Designing a minibinder for a Magnetobacterium primosome component

The target is a primosome component from Magnetobacterium, or possibly one domain of it.

Target sequence: MDDLERLAWEMPPVYHRVFYWLRQNMTREEKLVPVNRGVGVWLTSCMLLTSYDTIARGVSYYERGIEHVPSKKTIGSVLSWLQRNGVINYVSNSSGTTITVHVSDTVET

The binder is a helical protein of 84 residues.

Starting sequence: SLAARKARLRRRIRRLKQAIKNTNNAIDNVIPQIFQAEEELEEAGGSAAIKREIRRLDRILANLERRKDRLERQLDRAEEELAA

Co-folded model of the target and the binder:
Amino acid sequence: MDDLERLAWEMPPVYHRVFYWLRQNMTREEKLVPVNRGVGVWLTSCMLLTSYDTIARGVSYYERGIEHVPSKKTIGSVLSWLQRNGVINYVSNSSGTTITVHVSDTVET
Amino acid sequence: SLAARKARLRRRIRRLKQAIKNTNNAIDNVIPQIFQAEEELEEAGGSAAIKREIRRLDRILANLERRKDRLERQLDRAEEELAA
């Protein structure tokens, strides 16, 4: 997350807002899962079923009384960027958008 | 009658809500295709065929957005009529 937070600082603010929104809205179920020899990772079952429209409205903001809602294409760019960087996986189809958020906090146990 | 009119409005509202949901799902399905095609265009160094595909997908998206806007306006009007 530290590397992502650093990189997101250099991207448009909407990138950070979407990432925060996803973490706020994902399921919260934690499980320790071994991922490397001698390294365990605390994973949450961090999934949500949503839509680009819902995400866009969730990260909107007001400026001088005017609501600024990111376009759905902007949301798509952010999700693609997060996926390329290993932060999420997502699938969009006619039933909606399912997102899994990867928590990379590593716990040596 | 008033009861019959309200029953028709409730059925219309249900149909509009379902149509909006279907339109949202179609939008979510199209947007990843646009980004996949844009990535392919960059890798191919500017293929004319891929550019045509992107324009086609952008047109579909624009049509879906206009359809969504129309459906939302129709839903708002139907809900106002039901409340009256």

The target's site spans helices (Tyr52, Asp53, Arg57, Lys72, Lys73, Gly76, Ser77), strands (Thr50, Ser92, Asn93, Gly96, Thr97) and loops (Ser51, Ser94, Ser95). All structures and effects here are computed predictions about the interface, not measurements. Each variant makes swaps in the best binder so far, called the reference, and is compared with it.

Problem 1. What does I31V do in the binder's first helix?

Solution. It is computed to be unfavorable. Ile31 rests against target Tyr52 and Lys72. Valine is one carbon shorter and may fill that space less well, but the variant has no reliable pose to confirm this.

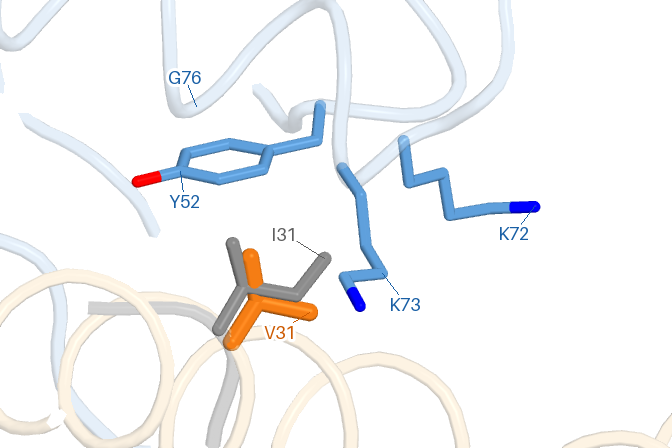
I31V overlaid on the reference pose near target Tyr52, Lys72, Lys73 and Gly76, with the old side chain gray, the new one orange and target residues blue. Dashes in these pictures mark polar contacts in a single prediction; some don't hold up in repeat predictions, and the text doesn't count them.

Problem 2. How does I34M in the first helix fare with E65I in the second?

Solution. The predicted effect is negative, and the pose becomes uncertain. Ile34 only grazes target Lys73, while Glu65 lies against target Lys72 and forms a salt bridge with it. Isoleucine cannot pair with that charge, a plausible cost, though either swap could be responsible.

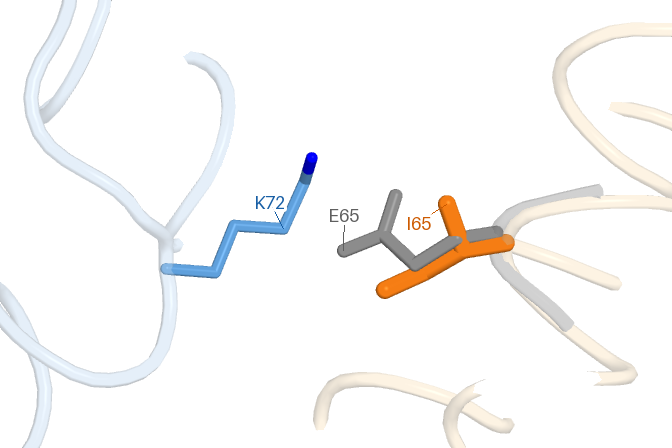
E65I overlaid on the reference pose beside target Lys72.

Problem 3. What follows from E72F in the second helix?

Solution. The swap is computed to be unfavorable. The binder's Glu72 forms a salt bridge with target Arg57. An aromatic ring can stack on arginine, but no dependable pose emerges, suggesting that the charge matters more here.

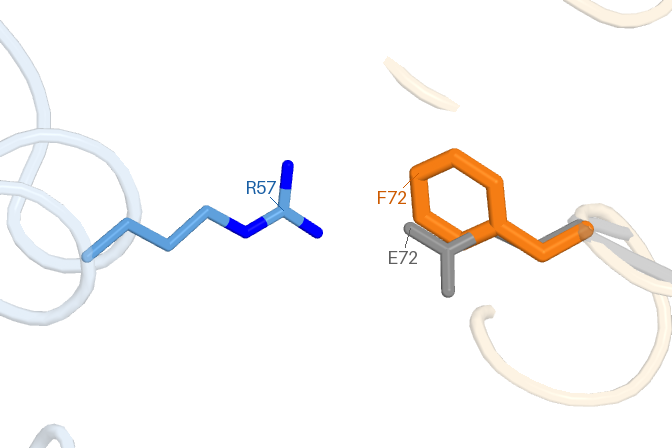
E72F overlaid on the reference pose beside target Arg57.

Problem 4. What is the effect of D28E in the first helix?

Solution. The prediction is negative. Asp28 nestles against target Ser51 and Tyr52, hydrogen bonding to the Tyr52 backbone and to target Thr97. Glutamate keeps the charge but may overshoot these partners; its placement is unresolved.

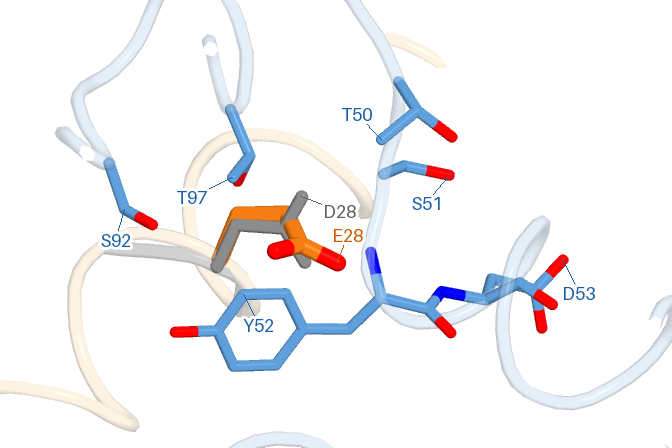
D28E overlaid on the reference pose near target Ser51, Tyr52 and Thr97.

Problem 5. How does E65Q compare with the reference?

Solution. It is computed to be unfavorable, with no trustworthy pose. Glutamine is about the size of glutamate but neutral, so the likely loss is the salt bridge to target Lys72.

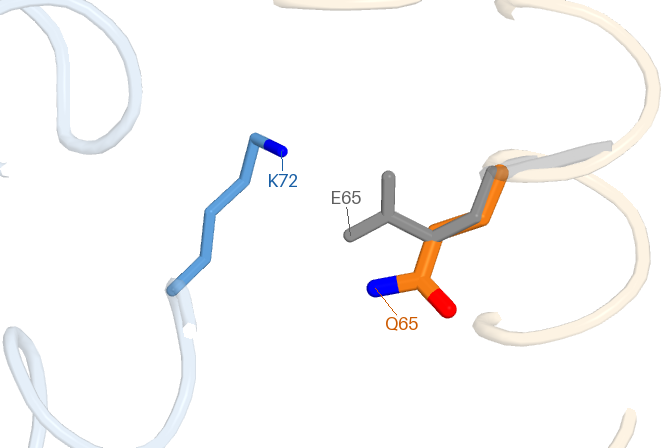
E65Q overlaid on the reference pose beside target Lys72.

Problem 6. What happens with I27T and E38W, both in the first helix?

Solution. Their predicted effect is negative. Ile27 leans on target Lys72, and Glu38 just brushes target Lys73. Threonine offers less nonpolar surface, and tryptophan trades an acid for bulk near a lysine. The pose is uncertain, and either swap could contribute.

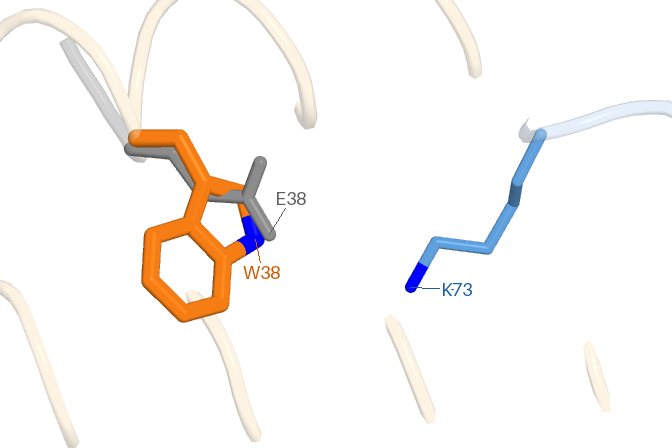
E38W overlaid on the reference pose beside target Lys73.

Problem 7. What do N29M and I31V do together in the first helix?

Solution. The pair is computed to be favorable and becomes the reference. Asn29 hardly reaches target Ser92 and Asn93, whereas the longer, flexible Met29 settles against Asn93. Val31 keeps target Tyr52 but loses Lys72. Since I31V alone was unfavorable, methionine probably supplies the gain, although it is never tried alone.

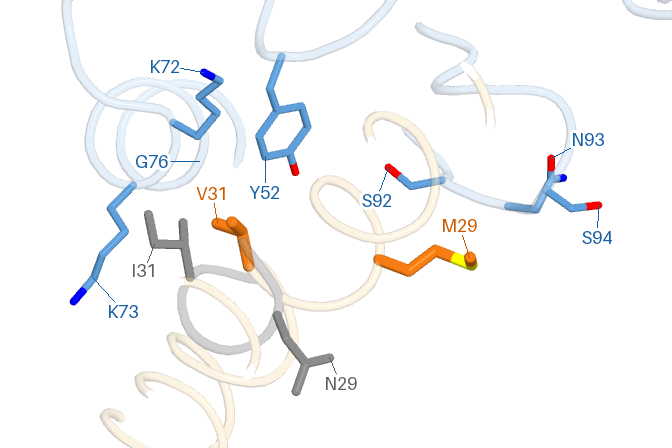
N29M and I31V near target Tyr52, Lys72, Ser92 and Asn93.

Problem 8. How do D28Q and M29L fare together?

Solution. The predicted effect is strongly negative, and the binder cannot be placed reliably. Glutamine lengthens and neutralizes the side chain that hydrogen bonds to target Tyr52 and Thr97. Branched leucine may not reach target Asn93 as methionine does. Their contributions cannot be separated.

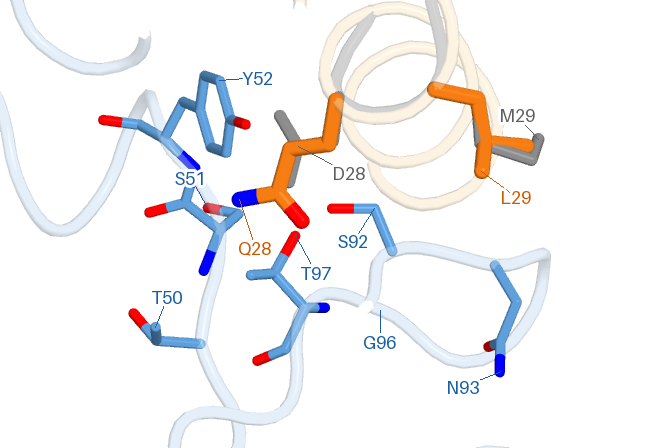
D28Q and M29L overlaid on the reference pose near target Tyr52, Asn93 and Thr97.

Problem 9. What comes of combining V31I with D58E in the second helix?

Solution. The combination is computed to be unfavorable. It restores isoleucine where Val31 meets target Tyr52, and lengthens Asp58, which forms a salt bridge with target Lys73. With no clear pose, this variant alone cannot show which swap matters.

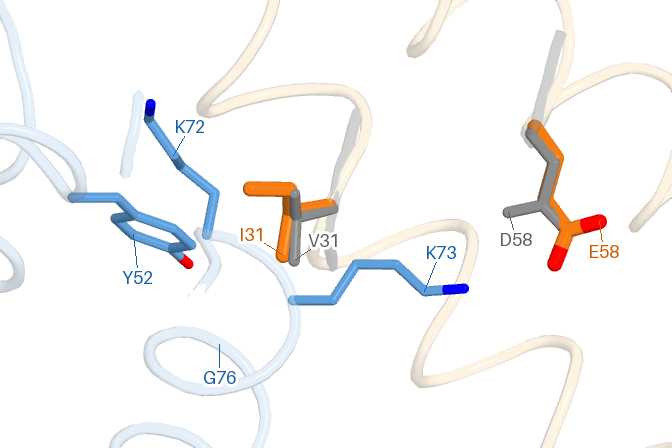
V31I and D58E overlaid on the reference pose near target Tyr52 and Lys73.

Problem 10. What does P32N do in the first helix?

Solution. It is computed to be strongly unfavorable, leaving the pose unresolved. Pro32 makes only glancing contact with target Tyr52, so contacts do not explain the result. Proline often bends a helix, and that shape may position the neighboring residues.

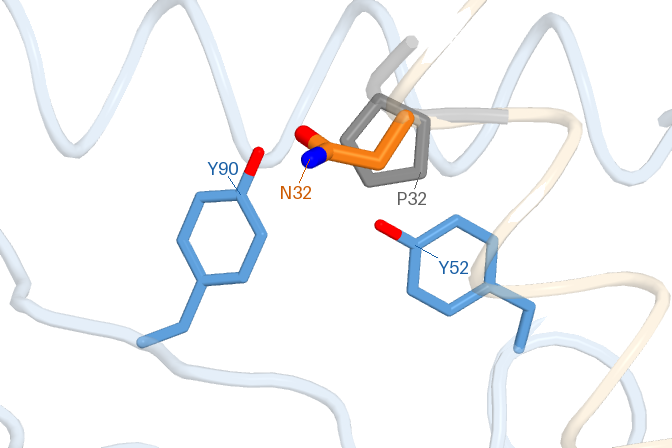
P32N overlaid on the reference pose near target Tyr52 and Tyr90.

Problem 11. How does D58E fare by itself?

Solution. The predicted effect is strongly negative, with no dependable pose. The charge is unchanged, so the salt bridge to target Lys73 may need aspartate's shorter reach. This swap could account for the loss in variant 9, where Ile31 may have softened it.

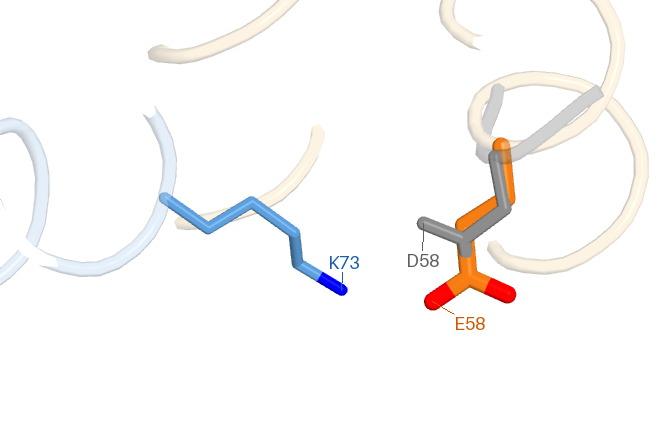
D58E overlaid on the reference pose beside target Lys73.

Problem 12. What is the effect of D28N?

Solution. It is computed to be strongly unfavorable, and the placement is uncertain. Asparagine matches aspartate in size but loses the charge and replaces an accepting oxygen with a donor group. Together with D28E, this suggests that the bonds to target Tyr52 and Thr97 need a short carboxylate.

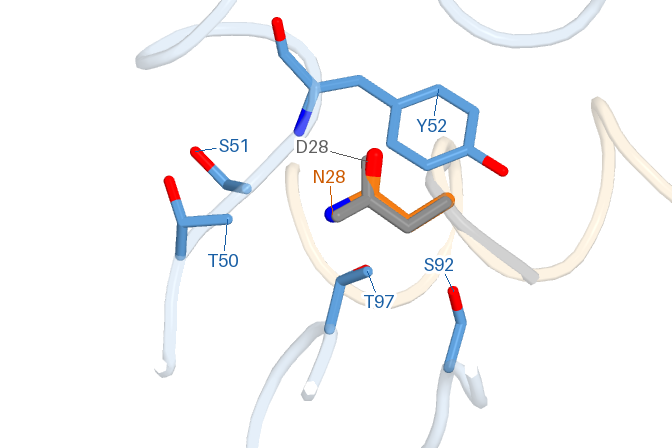
D28N overlaid on the reference pose near target Ser51, Tyr52 and Thr97.

Problem 13. What follows from K68A in the second helix?

Solution. The predicted effect is strongly positive, and this variant becomes the reference. Lys68 forms a salt bridge with target Asp53 but also sits near the positive target residues Arg57 and Lys72. Ala68 makes no lasting contact, so relief from repulsion probably outweighs the lost bridge. Elsewhere, the binder's Asn24 now meets target Asp53, and its Glu65 loses close packing with target Lys72 while keeping the salt bridge.

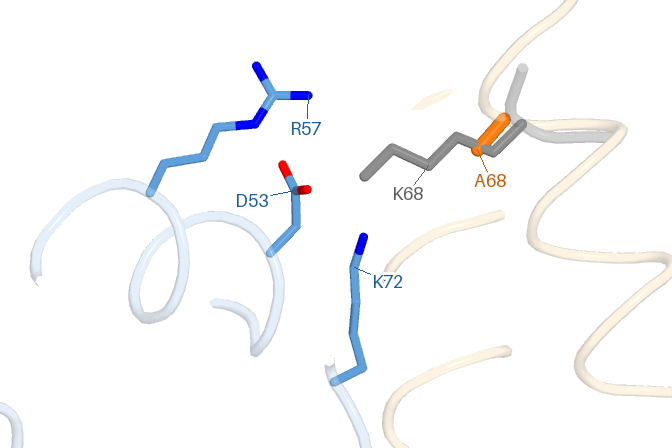
K68A near target Asp53, Arg57 and Lys72.

Problem 14. How does F35L fare in the first helix?

Solution. It is computed to be favorable and is carried forward. In the reference, Phe35 covers target Lys73, Gly76 and Ser77; Leu35 keeps only Gly76. However, the binder's Val31 gains contact with target Lys72 and Lys73, and its Glu38 gains a salt bridge to Lys73. The smaller side chain may let the helix sit closer.

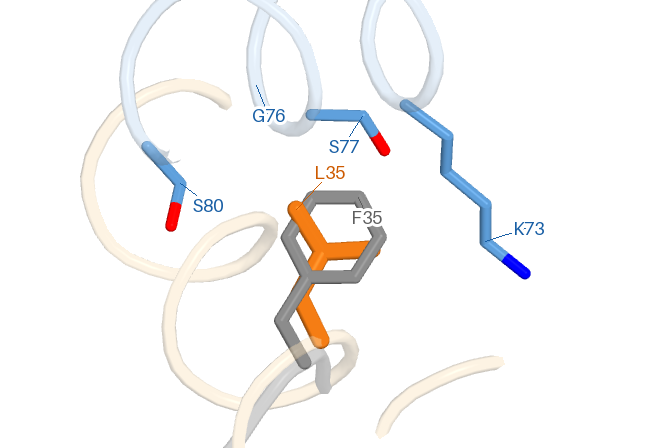
F35L near target Lys73, Gly76, Ser77 and Ser80.

Problem 15. What does D28N do now that Ala68 and Leu35 are present?

Solution. The prediction is again strongly negative, with no reliable pose. Asp28 still hydrogen bonds to target Tyr52 and Thr97 in the reference, and gains elsewhere apparently cannot replace its carboxylate.

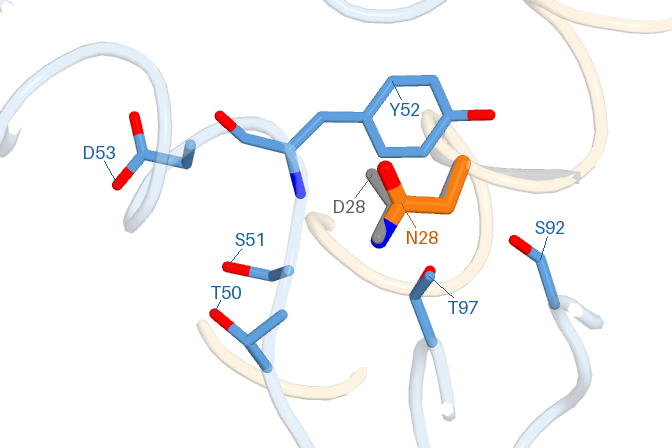
D28N overlaid on the reference pose near target Tyr52, Asp53 and Thr97.

Problem 16. What is the effect of K21S in the first helix?

Solution. It is computed to be about neutral, so the reference stays. Lys21 only skims target Ser95, and serine has no persistent contact, so little seems to be at stake.

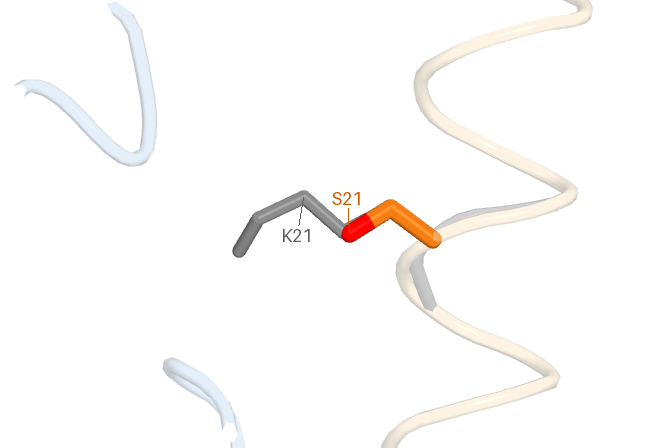
K21S, with the old binder overlaid on the new pose and no target residue close enough to draw.

Problem 17. What is the effect of Q18D in the first helix?

Solution. The prediction is essentially unchanged, and the swap is not kept. Neither Gln18 nor Asp18 steadily touches the target, so the added charge probably has no partner there.

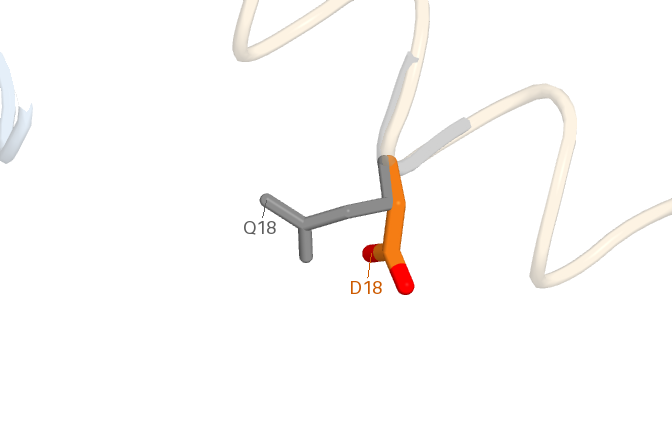
Q18D, with no target residue close enough to draw.

The best design is variant 14, carrying N29M, I31V, F35L and K68A. It is predicted to be far better than the start, and its interface is modelled with confidence.

Final sequence: SLAARKARLRRRIRRLKQAIKNTNNAIDMVVPQILQAEEELEEAGGSAAIKREIRRLDRILANLERRADRLERQLDRAEEELAA

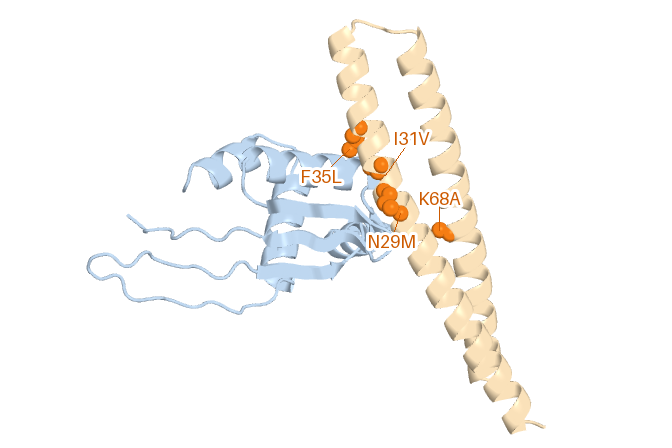
The final complex, with the target pale blue, the binder pale orange and side chains that differ from the start as orange spheres.

The predictions favor a binder that offers acids to this target. Asp28 supplies a short carboxylate for the target's Tyr52 backbone and Thr97. The binder's Asp58 and Glu38 pair with target Lys73, its Glu65 with Lys72, and its Glu72 with Arg57.

Between these, the predictions favor moderately sized nonpolar side chains: the binder's Met29 against target Ser92 and Asn93, Val31 (alongside Met29) against Tyr52 and both lysines, and Leu35 over Gly76. The binder's Ile27, Ile34 and Leu61 also flank those lysines, while its Asn24 and Asn25 meet target Asp53 and Ser94. Binder positions 18 and 21 appear tolerant.

The predictions argue against lysine at binder position 68, where small, neutral alanine does far better. They also argue against lengthening Asp28 or Asp58, removing the charge of Asp28, Glu65 or Glu72, and exchanging Pro32 for asparagine.